Designing an antibody Fv against a ribosome-associated protein

The target is a ribosome-associated protein from Micrococcaceae (residues written without a prefix): MLVGDNRGMSTKSETLAIRDDMIRLGQALKLANVVEDGVEAREAIQAGDIQVNGETETRRGRQLHAGDVITIPELNLDLRIETA

The starting Fv (heavy chain H:, light chain L:, each numbered sequentially): VH: QVQLQQSDAELVKPGASVKISCKASGYKFKIIYIHWVKQKPEQGLEWIGYIRLSTGTTKYNEKFKGKATLTADKSSSTAYMQLNSLTSEDSAVYFCKMQTTTYWGQGTTLTVSS VL: DIVMTQSQKFMSTSLGNRVSVTCKASQNIGNKLAWFQQKPGQSPKTLIYSASNRHSGVPDRFTGSGSGTDFTLTINNVQSEDLAEYFCQQHFEDPLTFGGGTKLEIK

This is the structural model for those sequences.
């Protein structure tokens, strides 16, 4: 049972469906409409505003697969990667 | 720069309603949550609820259901909080804040007096 | 509702000292805790989120630590501009709740 992302009470949980087996972090943020473009994605990631599986990730090219969770602490938001 | 500009202080009579605005600009993320917080000196800080600007989706602290109504105008990036059936217990400073943890408006003082 | 307790309502210190403001949650909240600074007559300013992440522009003499139920905001090398009230807030579970505040005075 996934505690936290099923709590719905404060932490918001959303699913990001991807077509391929993998998506890069910067692309995932654009696809989820967190940012407008690649520049904004890079800036947010490099500033340390984004976590992957609970750890700060500073590489926009970080590869993500189904089951990975992007956390944006400022938004109190989790995005779970899933295959379409 | 991220800025939240709130509407001016209000002086109103008991039983009236008031609508406080919060205009967001300079935001970092396309996803924007506007939270509302009540501050009274003797009662501290209380979370009222939030609205997601792009969708109008809301969530309320149960204590404030029926008292507060949150709305948004996406085109102007403005959130609104309407407070109904005002009493002296509603006299407070009301803040909007962007996102869960980060940016605060300047506050709007509400005085409910006969 | 999750109760956030700041047991020290007032603290007094001297310039240059190190002070610690504590916050206790009534249940495990992981790292979902923020710290705010509010100077007299001003709106709150975010210092720390996710227990230990400094918000942009916050001096590194402010550090946050702890997880679960016990959290600490540490201010090293206290400056005169640190005269303020400090609040914790949990963002684990709705309704979001705040500590009662700790007023820091500088003698």
């Amino acid at each position: 049972m996934l505690v936290g992302d099923n709590r719905g009470m404060s932490t918001k949980s959303e699913t990001l469906a991807i077509r391929d087996d993998m998506i890069r972090l910067g692309q995932a943020l654009k696809l989820a409409n967190v940012v407008e473009d690649g520049v904004e994605a890079r800036e947010a990631i490099q500033a340390g505003d984004i976590q992957v599986n609970g750890e700060t990730e500073t590489r926009r090219g970080r590869q993500l697969h189904a089951g990975d969770v992007i956390t944006i602490p400022e938004l109190n938001l989790d995005l779970r990667i899933e295959t379409a | 720069q991220v800025q939240l500009q709130q509407s001016d202080a209000e002086l109103v009579k008991p039983g009236a309603s008031v609508k406080i605005s919060c205009k967001a600009s300079g935001y970092k993320f396309k996803i924007i949550y506007i939270h509302w917080v009540k501050q009274k000196p003797e009662q501290g800080l209380e979370w009222i609820g939030y609205i997601r600007l792009s969708t109008g989706t809301t969530k309320y602290n149960e204590k404030f259901k029926g008292k507060a109504t949150l709305t948004a105008d996406k085109s102007s990036s403005t959130a609104y909080m309407q407070l109904n059936s005002l009493t002296s217990e509603d006299s407070a400073v009301y803040f909007c804040k962007m996102q869960t943890t980060t940016y605060w408006g300047q506050g709007t003082t509400l005085t409910v007096s006969s | 509702d999750i109760v956030m307790t700041q047991s020290q309502k007032f603290m007094s210190t001297s310039l240059g000292n190190r002070v610690s403001v504590t916050c206790k949650a009534s249940q495990n909240i992981g790292n979902k805790l923020a710290w705010f600074q509010q100077k007299p007559g001003q709106s709150p300013k975010t210092l720390i989120y996710s227990a230990s992440n400094r918000h942009s522009g916050v001096p590194d003499r402010f550090t946050g630590s702890g997880s679960g139920t016990d959290f600490t905001l540490t201010i090293n090398n206290v400056q005169s501009e640190d005269l303020a009230e400090y609040f914790c807030q949990q963002h684990f579970e709705d309704p979001l709740t705040f500590g009662g505040g700790t007023k820091l005075e500088i003698k």

Every structure and binding effect described here is a computed prediction, not a measurement.

1. Problem: What verdict would you give H:Y103R for predicted binding? Solution: Very unfavourable; predicted binding drops steeply. H:Y103, in CDR-H3, only grazes E74, and the arginine variant has no reliable pose. So faint a contact does not explain the loss, though the ring may support the loop's shape.

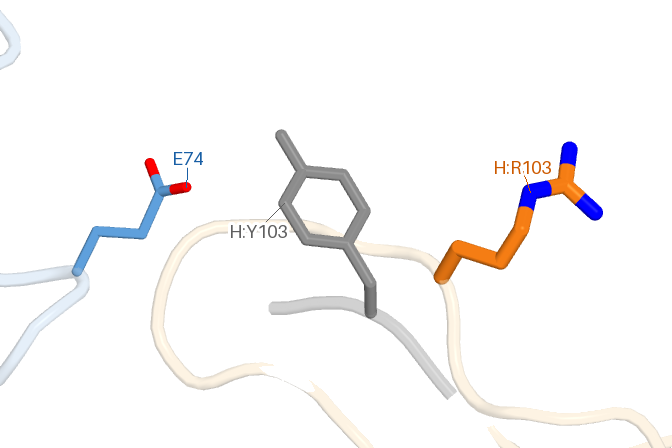
H:Y103R near E74, with the variant laid onto the earlier pose, the old side chain gray, the new one orange and target residues blue. These views use one predicted model apiece and draw its polar contacts as dashes; only those that persist from model to model count as bonds in the text.

2. Problem: With H:T101S, is the binder predicted to become less sticky toward the target? Solution: Yes, less sticky. The CDR-H3 threonine brushes P73 and E74, while serine makes no lasting contact. New contacts elsewhere, including H:F29 against A44, do not compensate. The missing methyl group may have helped seat the loop.

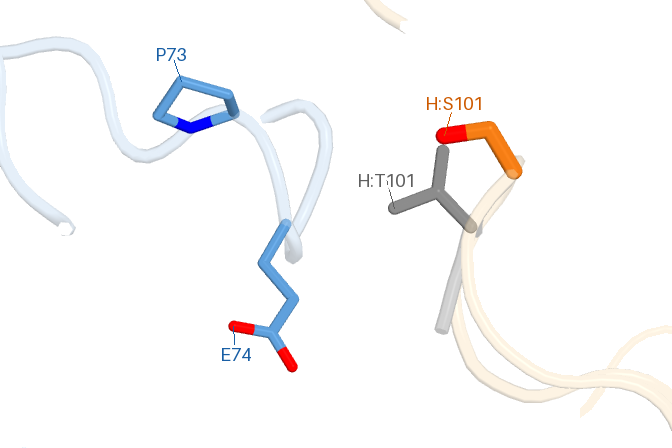
H:T101S, with target residues P73 and E74.

3. Problem: Is H:F29L + L:Y49E + L:D94E predicted to bind less well than the incumbent, the best design so far? Solution: Yes, far weaker binding is predicted. In the incumbent, H:F29 of CDR-H1 nestles among V34, I72, E74 and L75, framework residue L:Y49 rests on P73, and L:D94 of CDR-L3 hydrogen-bonds to S10. The variant cannot be placed with confidence. Removing aromatic packing is a plausible cause, but the mutations cannot be judged separately.

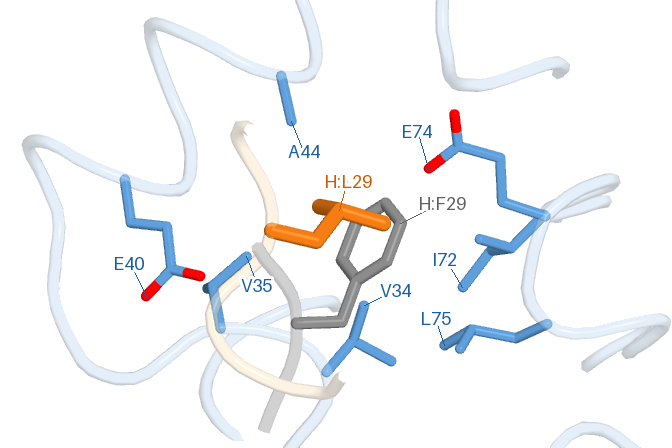
H:F29L, with V34, V35, E40, A44, I72, E74 and L75.

4. Problem: Characterise the predicted binding outcome of H:F29V + H:Q99M + L:H91Y. Solution: Severely impaired binding is predicted. Beforehand, H:F29 occupies its largely hydrophobic site, H:Q99 of CDR-H3 lies against L75, and L:H91 of CDR-L3 has a backbone hydrogen bond to N76. Afterwards, no dependable pose emerges. This variant alone cannot show which mutation is responsible.

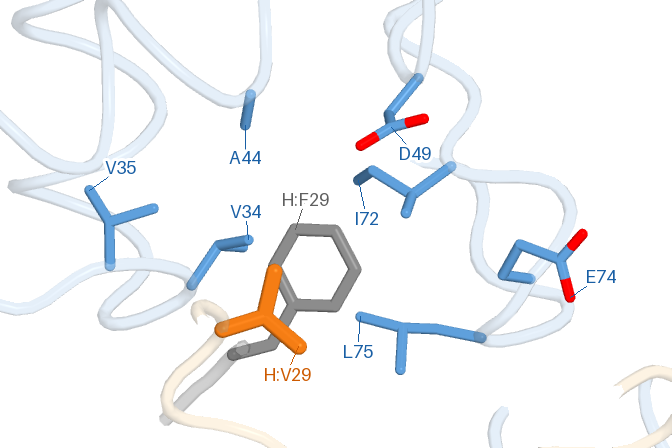
H:F29V, with V34, V35, A44, D49, I72, E74 and L75.

5. Problem: What is H:Y50L likely to do to modelled binding? Solution: Likely diminish it. The CDR-H2 tyrosine lies against K12, on a target strand, whereas leucine touches M9 and S10 instead. Despite some new contacts nearby, the salt bridge from H:R52 to E14 also disappears. A flat ring probably supports the long lysine side chain better than a branched aliphatic group does.

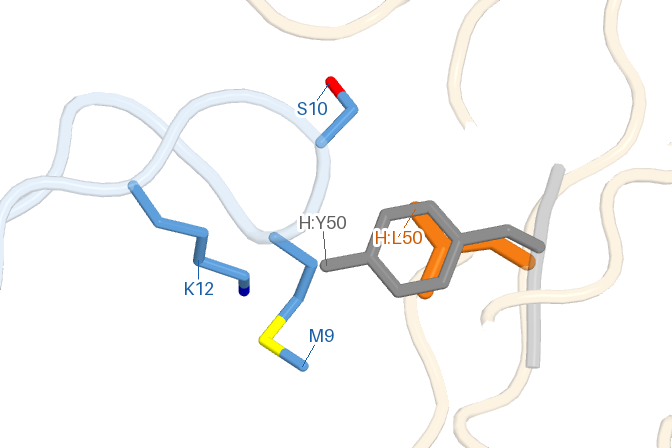
H:Y50L, with M9, S10 and K12.

6. Problem: How would you rate H:F29V alone for predicted binding? Solution: Very unfavourable. Phenylalanine's packing against V34, I72, E74 and L75 gives way to a complex with no trustworthy pose. Valine is hydrophobic too, but is probably too short to fill this site. The mutation would suffice to explain variant 4, although its companions there remain untested alone.

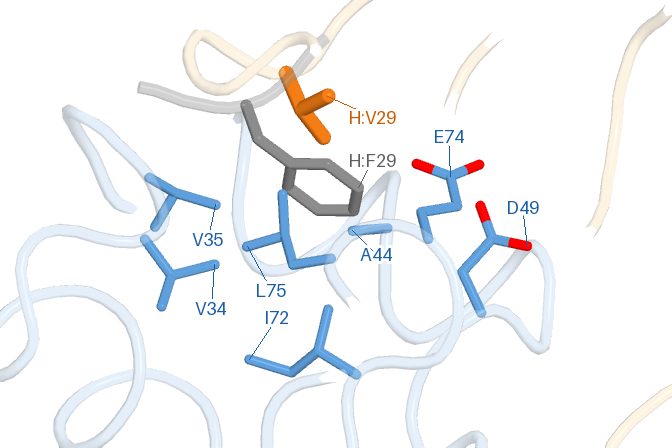
H:F29V as a single mutation, with V34, V35, A44, D49, I72, E74 and L75.

7. Problem: Does H:Q99E make the binder less sticky in the prediction? Solution: No, it is predicted to become stickier, and this variant is the new incumbent. Glutamine only packs against L75. Glutamate keeps that contact, reaches N76 and forms a salt bridge with K12. Adding a complementary charge at almost the same size seems to outweigh the lost contacts of H:T102 with E74, L:Y49 with P73 and L:H91 with N76.

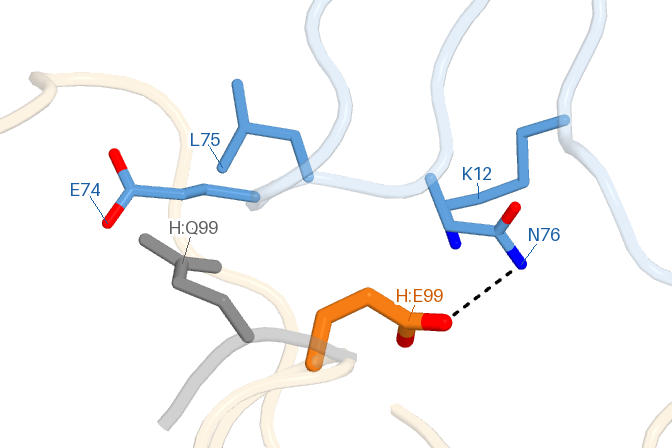
H:Q99E, with K12, E74, L75 and N76.

8. Problem: Is L:E93I expected to bind less well than the incumbent? Solution: No, better binding is expected, and the mutation is carried forward. The CDR-L3 glutamate packs against G8, while isoleucine only skims the loop at G8, M9 and S10. Neighbouring L:D94 gains a hydrogen bond to S10. Dropping an unpaired charge may help the loops settle together, but the contacts explain the gain only partly.

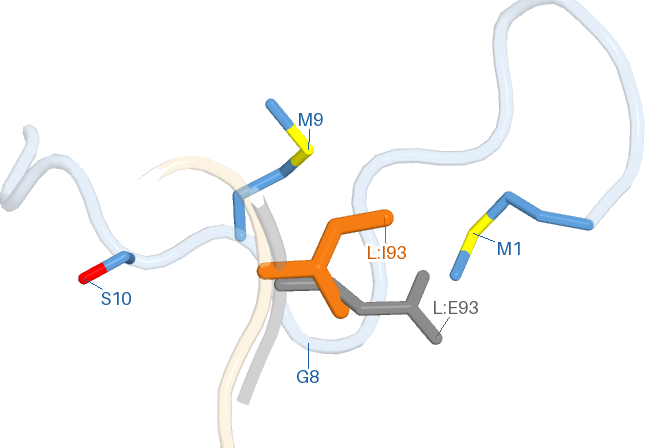
L:E93I, with M1, G8, M9 and S10.

9. Problem: Describe the computed binding outcome of L:F92Y. Solution: Computed binding is essentially unchanged, so the incumbent stays. At this CDR-L3 position, both rings lie against M9 and both residues hydrogen-bond to S10, backbone to backbone. That bond needs no particular side chain, and the added hydroxyl finds no evident partner.

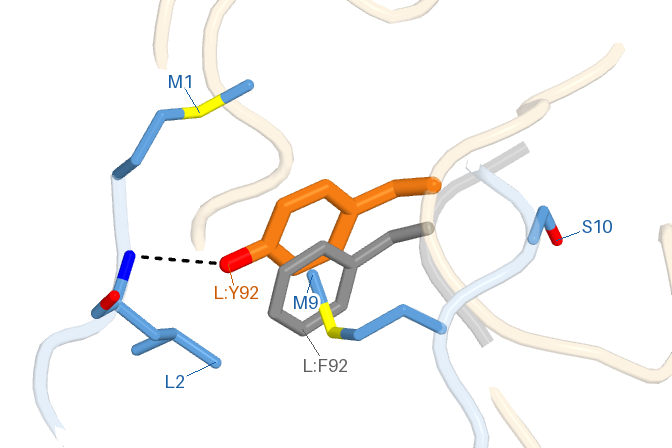
L:F92Y, with M1, L2, M9 and S10.

10. Problem: What is H:Y50F likely to do to predicted binding? Solution: Likely little or nothing, and it is not kept. Phenylalanine rests against K12 just as tyrosine does. Together with the leucine result, this suggests that the ring matters and the hydroxyl is dispensable.

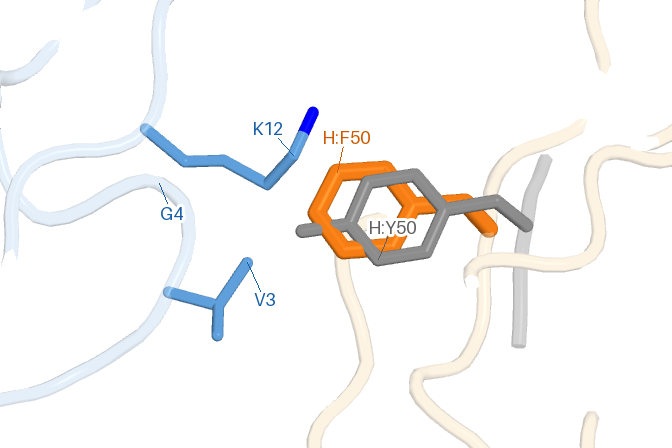
H:Y50F, with V3, G4 and K12.

11. Problem: What verdict would you give H:Y50W for modelled binding? Solution: Neutral; it is roughly flat, and tyrosine stays. Tryptophan preserves the packing on K12 without gaining another partner. The position appears to accept any of these aromatic rings, with no reward for extra size.

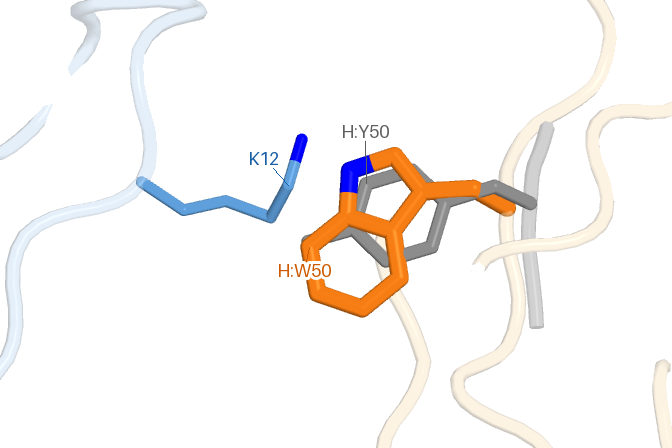
H:Y50W, with K12.

12. Problem: With L:K32Y, is the binder predicted to become less sticky? Solution: No, about equally sticky, and the incumbent stands. The CDR-L1 lysine hydrogen-bonds to T11. Tyrosine instead lies against R7 and G8 and bonds to the G8 backbone. CDR-L3 gains backbone hydrogen bonds with M9 and S10, while L:F92 loses its packing on M9. The target loop seems to trade one set of contacts for a comparable one.

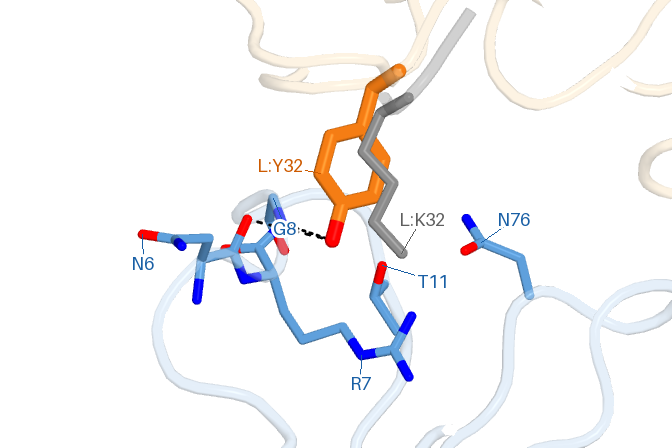
L:K32Y, with N6, R7, G8, T11 and N76.

13. Problem: Is H:Y33W + H:T100L + L:L96W predicted to bind less well than the incumbent? Solution: No, much better binding is predicted, and all three mutations are carried forward. In CDR-H1, H:W33 keeps tyrosine's contact with K12 and extends to L77. In CDR-H3, where threonine had no stable contact, H:L100 packs against E74 and N76 and forms a backbone-to-backbone hydrogen bond with E74. In CDR-L3, L:W96 hydrogen-bonds to S10, which leucine hardly reached. Elsewhere, H:Y27 engages E74 and L75, and H:F29 adds V35. Larger side chains plausibly fill gaps, but no single mutation can take the credit.

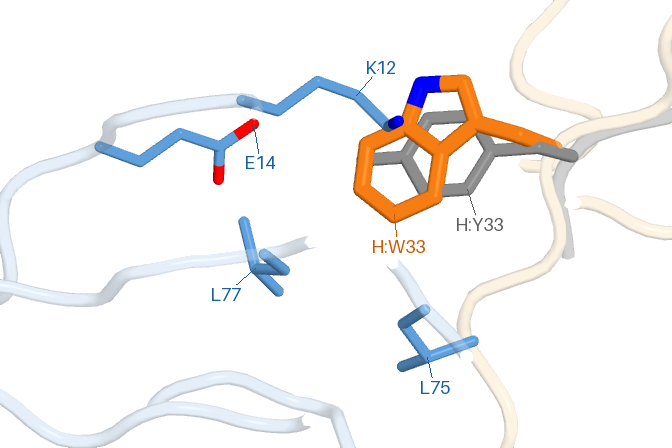
H:Y33W, with K12, E14, L75 and L77.

14. Problem: Characterise the predicted effect of L:F92W on binding. Solution: Little change, so phenylalanine stays. Tryptophan shifts the packing from M9 to R7 and G8, retains the backbone bond to S10 and adds one to M9. L:I93 now touches M9, but L:D94 loses its backbone bond to G8. As with tyrosine here, a different ring brings no clear advantage.

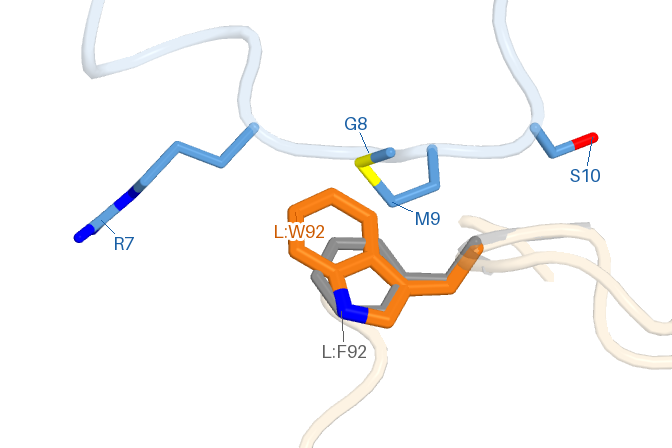
L:F92W, with R7, G8, M9 and S10.

15. Problem: What is H:F29Y + H:W33E + H:T101H likely to do to computed binding? Solution: Likely diminish it greatly. H:Y29 gains a hydrogen bond to E74 but loses phenylalanine's packing on V35 and A44. H:E33 forms a salt bridge with K12 in place of tryptophan's packing on K12 and L77. H:H101 only brushes E74 and L75, whereas threonine sat against E74, and H:Y27 loses its hold on both. The new polar bonds apparently cannot repay the lost packing, though each mutation's share is unknown.

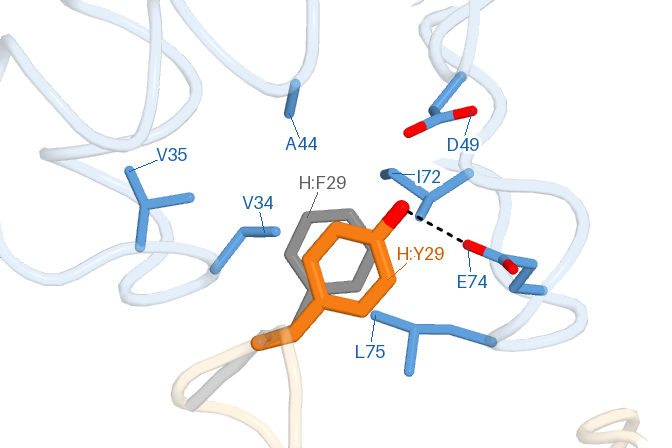
H:F29Y, with V34, V35, A44, D49, I72, E74 and L75.

16. Problem: How would you judge H:I31L for predicted binding? Solution: Neutral, and the incumbent remains. In CDR-H1, leucine keeps isoleucine's contacts with N33 and V34 but lets go of L75, which H:W33 picks up. Much the same hydrophobic surface seems to be covered either way.

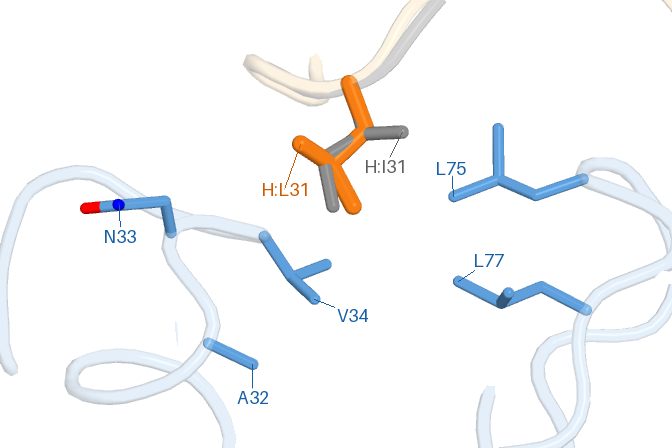
H:I31L, with A32, N33, V34, L75 and L77.

17. Problem: Does H:F29W + H:E99K + L:D94S leave the binder less sticky in the model? Solution: Yes, it is predicted to be far less sticky. The binder adopts a different pose, with H:W29 against K12, away from phenylalanine's hydrophobic site. H:K99 loses glutamate's salt bridge to K12 and its contacts with L75 and N76, and merely grazes E36, V39 and E40. L:S94 has no lasting contact, where aspartate held G8 and S10. Crowding at H:29 and repulsion between H:K99 and K12 are both plausible, but neither is isolated.

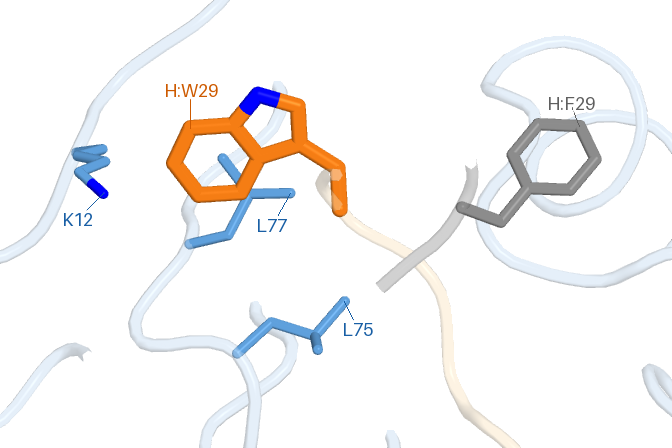
H:F29W, with K12, L75 and L77, and the old binder laid onto the new pose.

18. Problem: Is L:D94W expected to bind less well than the incumbent? Solution: Yes, weaker binding is expected. Tryptophan keeps aspartate's backbone bond to G8 and packing on S10, and adds a hydrogen bond to the M9 backbone. Its CDR-L3 neighbours gain contacts too. Across the interface, however, H:Y27 loses E74 and L75, and H:F29 loses V35. The bulky ring may tilt the Fv, trading heavy-chain contacts for less useful ones on the target loop.

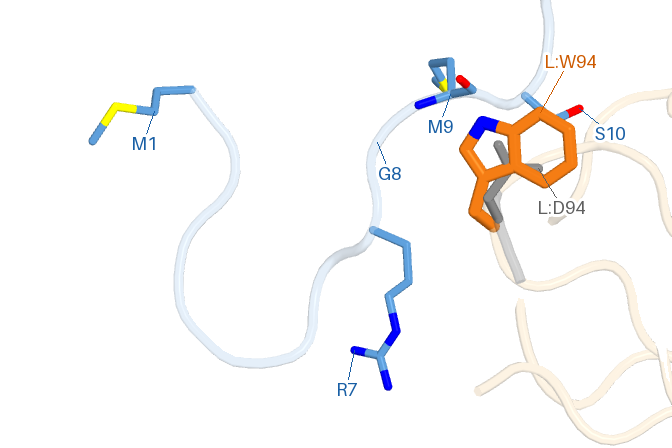
L:D94W, with M1, R7, G8, M9 and S10.

The best design overall is variant 13, which carries H:Y33W + H:Q99E + H:T100L + L:E93I + L:L96W. It has a confidently modelled interface and is predicted to bind far better than the starting Fv.

Its sequence is: VH: QVQLQQSDAELVKPGASVKISCKASGYKFKIIWIHWVKQKPEQGLEWIGYIRLSTGTTKYNEKFKGKATLTADKSSSTAYMQLNSLTSEDSAVYFCKMELTTYWGQGTTLTVSS VL: DIVMTQSQKFMSTSLGNRVSVTCKASQNIGNKLAWFQQKPGQSPKTLIYSASNRHSGVPDRFTGSGSGTDFTLTINNVQSEDLAEYFCQQHFIDPWTFGGGTKLEIK

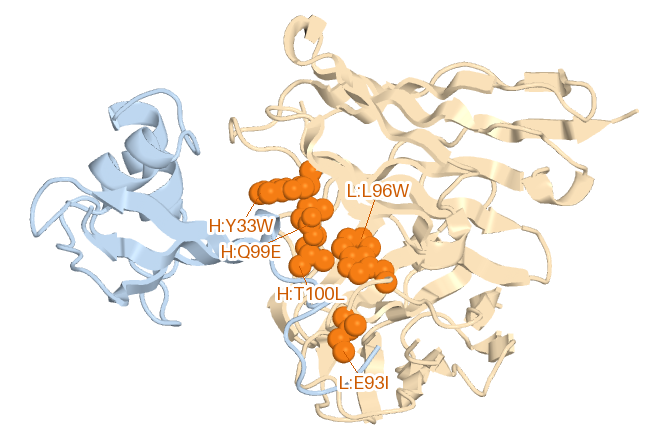
The whole final complex, with the target pale blue, the binder pale orange and side chains that differ from the start as orange spheres.

The predictions favour phenylalanine at H:29, filling the site formed by V34, V35, A44, I72, E74 and L75. Valine alone is very costly there, and leucine, tyrosine and tryptophan appear only in combinations that fare much worse. Around this anchor, H:Y27 hydrogen-bonds to E74, H:K28 pairs with D49 and E74, and H:K30 pairs with E36, while H:31 accepts isoleucine or leucine.

At K12, the predictions favour an acidic partner at H:99 and an aromatic ring at H:50, with H:R52 bridging to nearby E14. They also favour H:W33, H:L100 and L:W96 as a set, reaching L77, E74, N76 and S10. The loop from G8 to S10 is held largely through backbone hydrogen bonds. Beside it, isoleucine does better than glutamate at L:93, and the three aromatic residues tried at L:92 are comparable.

The changes to avoid, on these predictions, are shrinking H:F29, putting leucine at H:50, trimming H:T101 to serine, replacing H:Y103 with arginine and putting tryptophan at L:94. Extra contacts with the target loop do not in themselves improve predicted binding, especially when the heavy chain's packing loosens in exchange.